How does a nanobody grip a largely helical surface where nonpolar side chains lie among charged lysines and glutamates? Covering nonpolar surface is generally favorable, but any polar group that loses its water needs a new partner. That is the problem posed by this site on probable protein phosphatase 2C 8 isoform X1 from Actinidia eriantha.

Target: MRACFSKMDEEVNGSSGGGSDGKRKTVGSTTVLVVMGKEEVVVANCGVSRVVLGRGGVAVPLSEDHKPYRLDERERVEAIGGWITNRYGSDCLGGLGTSRSIAQIQYGAGHQHLKPYMICEPEVTVSKRTESDNFLIIVSDGLWDVVSNEVACDVVTKCFEEKLRKGFAEGKAAAEAASMLAGLALCKGSKDNISVIVVELSKAS

Starting nanobody: EVQLVESGGGLVQAGGSLRLSCVASGITVETSNLAWYRQPPGNERDWVATIYTSIIVYADSVKGRFTVSRDNAKNTLYLQMNSLEPEDTATYYCWDVRRKIWGQGTLVTVSS

Structure prediction before any mutation:
């Protein structure tokens, strides 16, 4: 997984080269990968997306967001001479609300202003599956800034219970849960673009 | 054309109840992502509750006192407000989340 993330970072930086007209710009992306095994779930996270598992009505986070205010991330950046700025009450690295991302594009006179401070190395979590694992919620930070893991899990749980009682197709329940979460984030004032994926889990056999 | 029309506002004593209505046209209330907001005098609009299908989420300040419901035959969204406090004084708005369309609002005044 680490080699794959590094390869992706190199390819994106190469394809976006040299378009600067003298203005300084900060560009990046975050990625989360989920690999479902028969007995395990593997989550690789680089950035501020998050994966939450619904396990028997309990929200279980399977990743931790790479926020600049996260102590170990801030210590890593500062230990090599970088700095975290506060912008409108939010801690930032190079104008970004993340401490890790894939594909950093810098425009202007500076070269690699975010490297080596902004890294693409994923954090990997391996979790054993259980019979009470019902779904995964995979969302960008637009949701998680305004909605807790517990609220998101409760919404998805209720949506699945409602659709099962009414006999709707199971794949449709996941799509409707994703729509509800996106709408809830918007209602609660999220200003970011939000990508929501809800994955219904079957029992391991 | 989508339109949302709120009604049912008025003056009520603290501890009292009101039910607000939001009549929709151009959309189907049953399948739409809809919200209630309120704007206290001199303040910004605050989120109150959101409904999609049968899932309802409330702001902490109104949990247990306010209830959202629908009448699909009348294409109407309701907000039942109980145990009203002077801090609930606001203009209440219905909002279509996806289309970002507001109603005109209905004023609720809670007197002490």
């Amino acid at each position: 997984m680490r080699a794959c993330f590094s390869k992706m970072d190199e390819e994106v930086n190469g394809s976006s080269g040299g378009g600067s007209d003298g203005k300084r710009k900060t560009v990046g992306s975050t990625t989360v990968l989920v690999v479902m095994g028969k007995e395990e779930v593997v989550v690789a996270n680089c950035g501020v997306s998050r994966v939450v598992l619904g396990r028997g009505g309990v929200a279980v986070p399977l990743s931790e967001d790479h926020k600049p205010y996260r102590l170990d991330e801030r210590e890593r950046v500062e230990a090599i001479g970088g700095w975290i700025t506060n912008r409108y009450g939010s801690d930032c690295l190079g104008g970004l609300g993340t401490s890790r991302s894939i594909a950093q594009i810098q425009y202007g006179a500076g070269h690699q202003h975010l490297k080596p401070y902004m890294i693409c190395e994923p954090e990997v979590t391996v979790s054993k599956r259980t019979e009470s694992d019902n779904f995964l919620i995979i969302v960008s930070d637009g949701l998680w800034d305004v909605v807790s893991n517990e609220v998101a899990c409760d919404v998805v749980t209720k949506c699945f219970e409602e659709k099962l009682r009414k006999g709707f197709a199971e794949g449709k329940a996941a799509a409707e849960a994703a729509s509800m979460l996106a709408g809830l984030a918007l209602c609660k004032g999220s200003k970011d673009n939000i990508s929501v994926i809800v994955v219904e889990l079957s029992k391991a056999s | 054309e989508v339109q949302l029309v709120e009604s049912g506002g008025g003056l009520v004593q603290a501890g009292g109840s009101l039910r607000l209505s939001c009549v929709a046209s151009g959309i189907t209330v049953e399948t739409s992502n809809l919200a209630w907001y309120r704007q206290p005098p001199g303040n910004e609009r605050d989120w109150v509750a959101t409904i999609y299908t049968s899932i309802i989420v409330y702001a902490d300040s109104v949990k247990g006192r306010f209830t959202v419901s629908r009448d699909n035959a009348k294409n109407t969204l309701y907000l039942q407000m109980n145990s009203l406090e002077p801090e609930d004084t606001a203009t209440y708005y219905c909002w279509d989340v996806r289309r970002k369309i507001w109603g005109q609002g209905t004023l609720v005044t809670v007197s002490s």

All structures and binding changes here are computational predictions, not measurements. Numbering is sequential along each chain rather than by an antibody scheme, and every residue numbered above 112 is the target's.

## Candidate 1

The starting nanobody cannot be placed reliably on the target, so Y52, in its CDR2 loop, has no assignable contacts. What does Y52F do?

Prediction: The edit is expected to enhance affinity greatly and is carried forward. F52 rests against target M180, G183 and L184. Only a hydroxyl has been removed, which suggests that this nonpolar patch cannot repay the cost of burying a polar group.

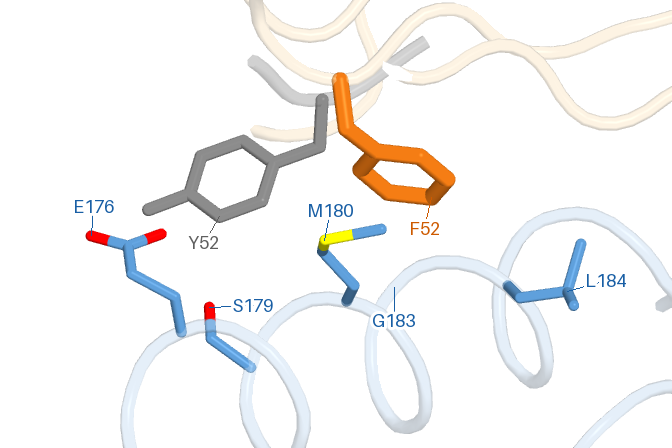
Y52F near target M180, G183 and L184, with the old side chain gray, the new one orange and target residues blue. Here and below, any dashes link polar atoms that lie close in one sampled model; the text goes by what most predictions agree on, which may be fewer bonds.

## Candidate 2

Binder F52 covers target M180, G183 and L184. What happens when F52G removes its side chain?

Prediction: Affinity is expected to stay about the same, and F52 is retained. G52 only grazes M180, but binder T50 now meets M180 and L184, and binder N33 hydrogen-bonds to target S179. These gains may offset losing the ring, along with binder S54's bond to E162 and W95's contact with L186.

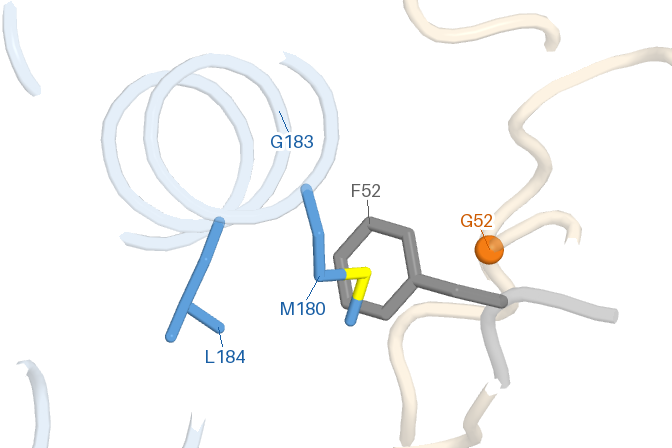
F52G beside target M180, G183 and L184.

## Candidate 3

Binder S54 hydrogen-bonds to target E162, I55 lies against K158, C159 and M180, and N33 and R99 have no stable target contacts. What follows from N33D, S54Y, I55V and R99N together?

Prediction: The set is predicted to boost binding, and all four edits are kept. Y54 spreads across target E162, K163, K166, F168 and M180, while V55 retains K158 and M180. D33 and N99 still make no lasting contact. The broad aromatic surface is a plausible contributor, but no edit is isolated.

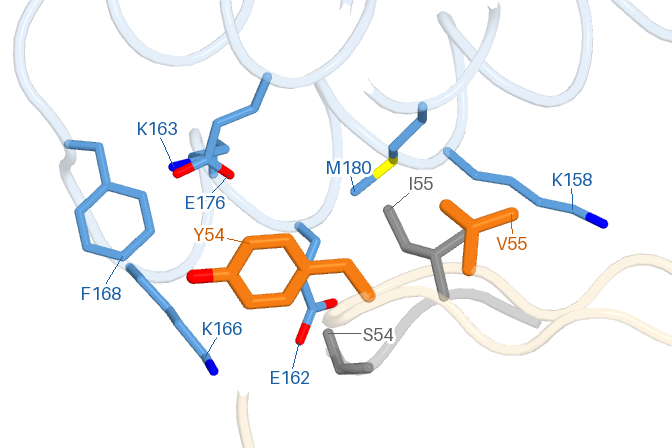
S54Y and I55V among target K158, E162, K166, F168 and M180.

## Candidate 4

Binder T53 only brushes target M180. How does T53H fare?

Prediction: Modelled affinity is essentially unchanged, so the edit is set aside. H53 lightly touches target E176, while binder Y54 gains a hydrogen bond to E176 and leaves K166, possibly an even trade.

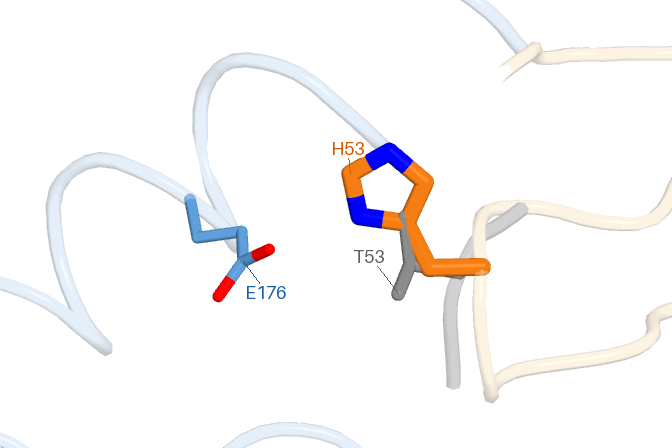
T53H beside target E176.

## Candidate 5

What if T53S instead trims a methyl group from this threonine at the edge of target M180?

Prediction: Serine is expected to enhance affinity and joins the best design so far. It too only brushes M180, but neighboring Y54 exchanges target K166 for packing against C159 and E176, plus a hydrogen bond to E176. T53H produces that bond without benefit, so the likelier explanation is that a smaller neighbor lets the tyrosine pack more fully.

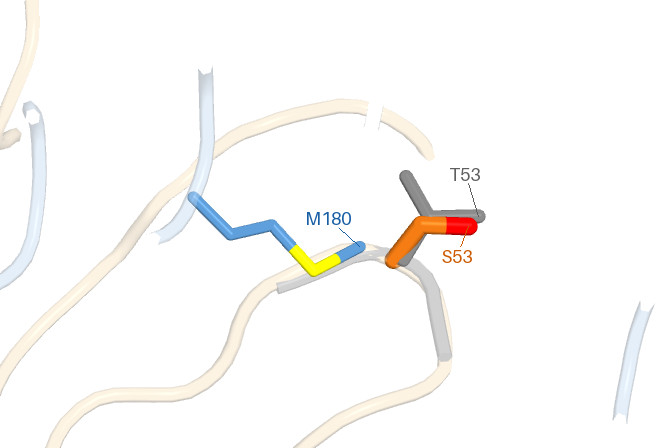
T53S beside target M180.

## Candidate 6

In the edited loop, binder F52 still covers target M180, G183 and L184. What does F52Y do here?

Prediction: Restoring the hydroxyl is predicted to diminish binding sharply, and F52 stays. No reliable complex emerges. This mirrors candidate 1 and supports the inference that the patch disfavors a buried polar group.

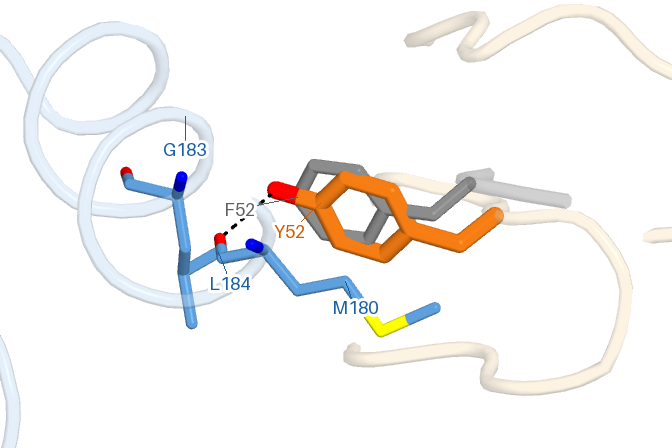
F52Y with target M180, G183 and L184.

## Candidate 7

Binder T50 contacts target C187, F52 covers the patch around G183, S53 grazes M180, and R98 hydrogen-bonds to S179's side chain and backbone. What comes of T50S, F52W, S53G and R98K?

Prediction: Together they are expected to reduce affinity greatly, and none is kept. The binder's placement becomes uncertain, so contacts cannot explain the loss. Tryptophan might crowd the patch, or glycine might loosen the loop.

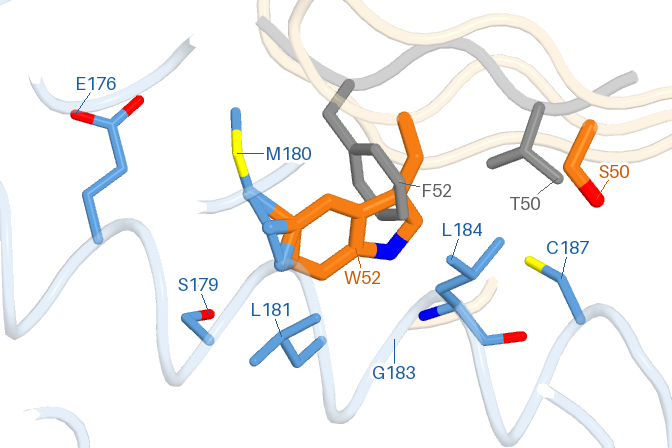
F52W and T50S near target M180, G183, L184 and C187.

## Candidate 8

How does F52P fare, putting proline where the binder's aromatic ring meets target M180, G183 and L184?

Prediction: Proline is predicted to diminish binding severely and is dropped. The model finds no dependable arrangement. Since glycine is tolerated here in an earlier design, proline's backbone constraint is a likelier cause than the missing ring alone.

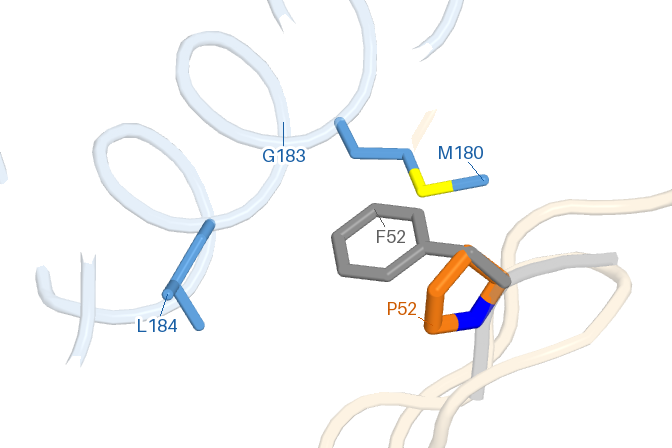
F52P laid onto the earlier design's pose, beside target M180, G183 and L184.

## Candidate 9

Binder Y54 contacts target C159, E162, F168, E176 and M180, and V97 meets G183 and C187. Binder A35 and I56 skim C187 and K158, respectively. What do A35V, Y54F, I56L and V97I do?

Prediction: The combination is expected to reduce affinity and is not adopted. V35 packs against C187 and L56 still skims K158, but F54 loses E176 and F168, and I97 only grazes G183 and L186. Binder R98 and K100 also release S179 and L186. Removing the hydroxyl that bonds to E176 may matter, although the effects cannot be separated.

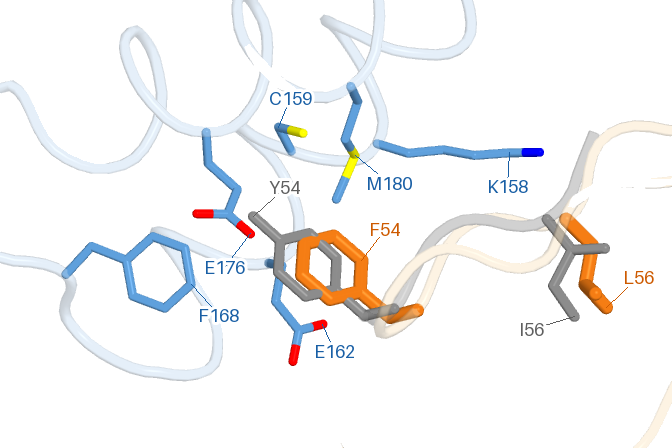
Y54F and I56L among target K158, C159, E162, F168, E176 and M180.

## Candidate 10

V97, in the binder's CDR3, sits against target G183 and C187. What is the effect of V97R?

Prediction: Arginine is predicted to diminish binding, so valine remains. R97 meets G183 and L186, and binder W47 gains C187, but R98 loses its bonds to S179 and Y54 its packing on E176. A charged side chain may fit poorly on this nonpolar stretch and shift the binder.

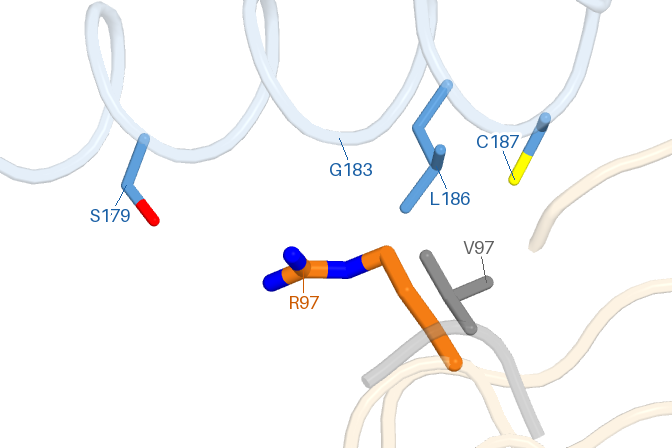
V97R near target S179, G183, L186 and C187.

## Candidate 11

Binder V55 nestles among target V155, K158 and M180. What does the longer side chain of V55M do?

Prediction: It is expected to reduce affinity greatly and is discarded. M55 touches the same residues and binder W47 gains C187, yet F52 leaves G183, Y54 loses its bond to E176, and R98 loses its bond to the S179 backbone. The extra length probably nudges the binder out of position.

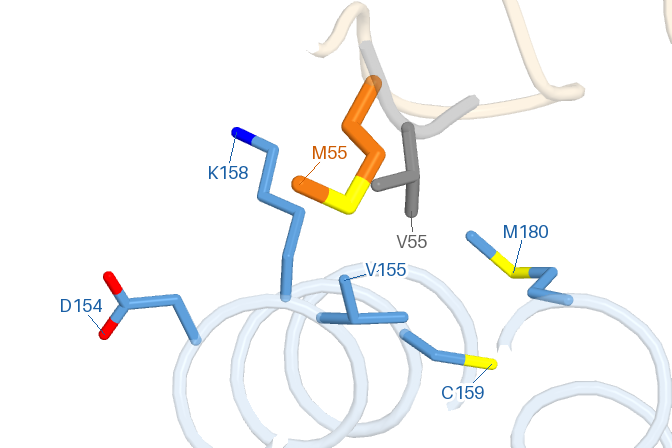
V55M among target V155, K158, C159 and M180.

## Candidate 12

What happens when V97L puts leucine where the binder's valine meets target G183 and C187?

Prediction: Little change in affinity is expected, and V97 stays. L97 contacts G183 and L186, while binder R98 loses its bonds to S179 and K100 leaves L186. Those contacts therefore seem replaceable, which points toward charge or size as arginine's difficulty at position 97.

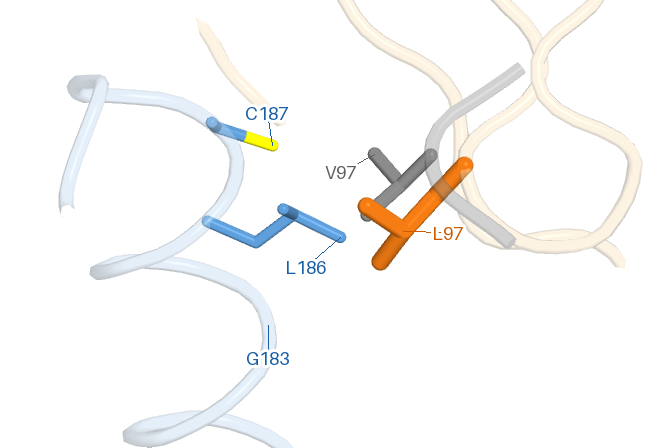
V97L beside target G183, L186 and C187.

## Candidate 13

Binder A35 skims target C187, T50 packs against it, Y54 lies between C159, F168 and E176, and R98 bonds to S179. How do A35N, T50S, Y54R and R98N fare?

Prediction: These edits are predicted to diminish binding steeply, leaving the best design so far unchanged. No trustworthy placement remains. Exchanging an aromatic ring for a positive charge near target lysines could contribute, as could the other edits.

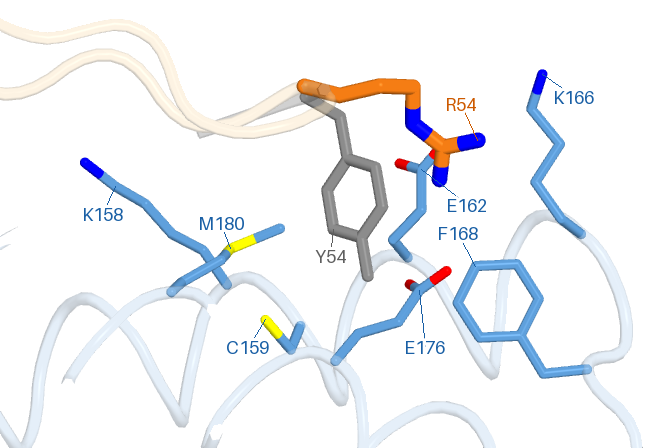
Y54R laid onto the earlier design's pose, near target K158, E162, K166, F168 and E176.

## Candidate 14

Binder F52 and V55 flank target M180, R98 bonds to S179, and K100 rests on L186. What results from F52Y, V55G, R98L and K100D?

Prediction: The set is expected to reduce affinity greatly and is not kept. The complex is too uncertain to assign contacts. F52Y causes a large predicted loss by itself, so this says little about the other edits.

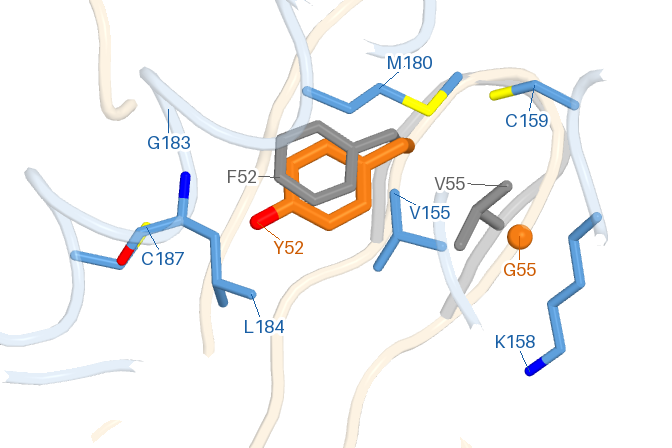
F52Y and V55G laid onto the earlier design's pose, near target V155, K158, M180, G183 and L184.

## Candidate 15

What does F52H do, offering target M180, G183 and L184 an imidazole in place of the binder's phenyl ring?

Prediction: Histidine is predicted to diminish binding strongly, so F52 remains. H52 keeps M180 and hydrogen-bonds to target E176, but leaves G183 and L184. Binder Y54 loses E176 and C159 while gaining K166, and V55 picks up C159. The polar ring seems to find a partner at the tyrosine's expense.

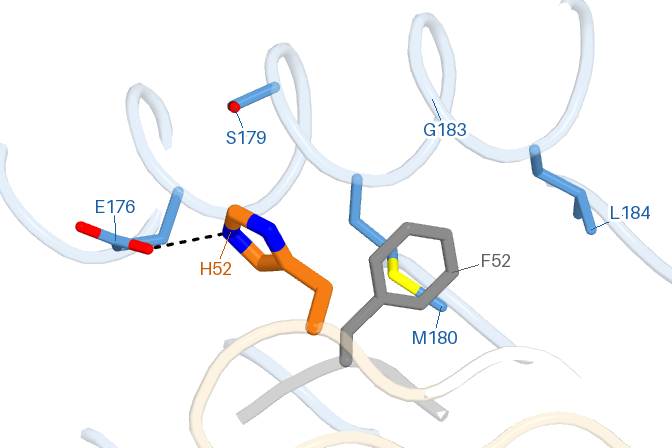
F52H near target E176, M180, G183 and L184.

## Candidate 16

Binder V55 touches target V155, K158 and M180. How does V55Y fare?

Prediction: The edit is expected to reduce affinity sharply and is left out. Y55 keeps V155 and K158 and hydrogen-bonds to target D154, but loses M180. Binder W47, F52, Y54 and R98 change contacts just as with V55M, suggesting that excess bulk costs more than the new bond returns.

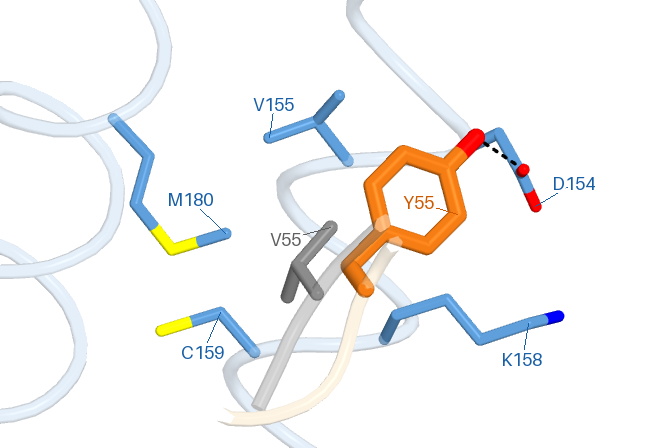
V55Y among target D154, V155, K158 and M180.

## Candidate 17

Binder T50, V57 and K100 lie against target C187, L184 and L186, respectively, and R98 bonds to S179. What do T50A, V57I, R98K and K100N do?

Prediction: Together they are predicted to diminish binding greatly, and none is carried forward. The binder can no longer be positioned with confidence. Several small disruptions may add up, but there are no contacts to identify a cause.

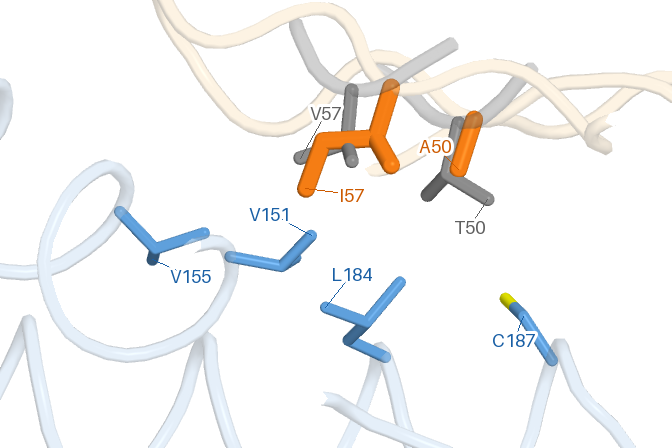
V57I and T50A near target V151, V155, L184 and C187.

## What the predictions favor

The best design overall is candidate 5, carrying N33D, Y52F, T53S, S54Y, I55V and R99N. Its interface is modelled with confidence, and its edits are expected to enhance affinity greatly over the start.

Final nanobody: EVQLVESGGGLVQAGGSLRLSCVASGITVETSDLAWYRQPPGNERDWVATIFSYVIVYADSVKGRFTVSRDNAKNTLYLQMNSLEPEDTATYYCWDVRNKIWGQGTLVTVSS

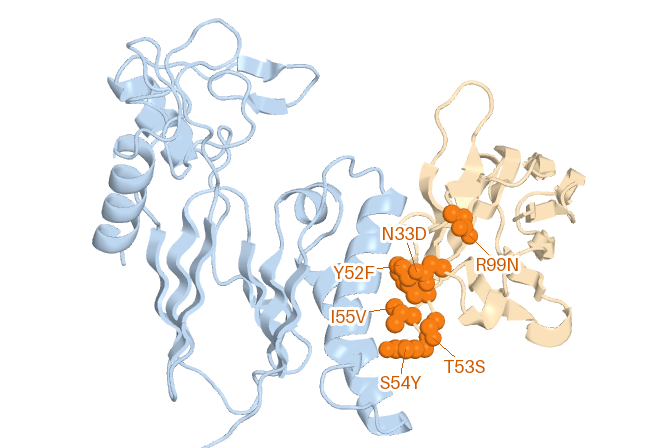
The final complex, with the target pale blue, the binder pale orange and side chains that differ from the start as orange spheres.

The predictions favor a CDR2 that surrounds target M180. Binder position 52 suits nonpolar phenylalanine over G183 and L184, although glycine is tolerated in an earlier design. Position 53 favors a small serine, apparently helping tyrosine at 54 pack broadly and bond to E176. Position 55 suits a compact hydrophobic residue such as valine.

Around this core, binder Y37, W47, T50, V57, W95, V97 and K100 cover the target helix from G183 to K188, with Y37 bonding to the C187 backbone. Of these, only position 97 is varied alone, and it accepts valine or leucine. Binder R98 bonds to S179, but its individual importance is unresolved.

The predictions disfavor polar rings or proline at 52, long or bulky side chains at 55, and arginine at 97. Above all, they favor well-fitted nonpolar packing, with hydrogen bonds added only where they leave that fit intact.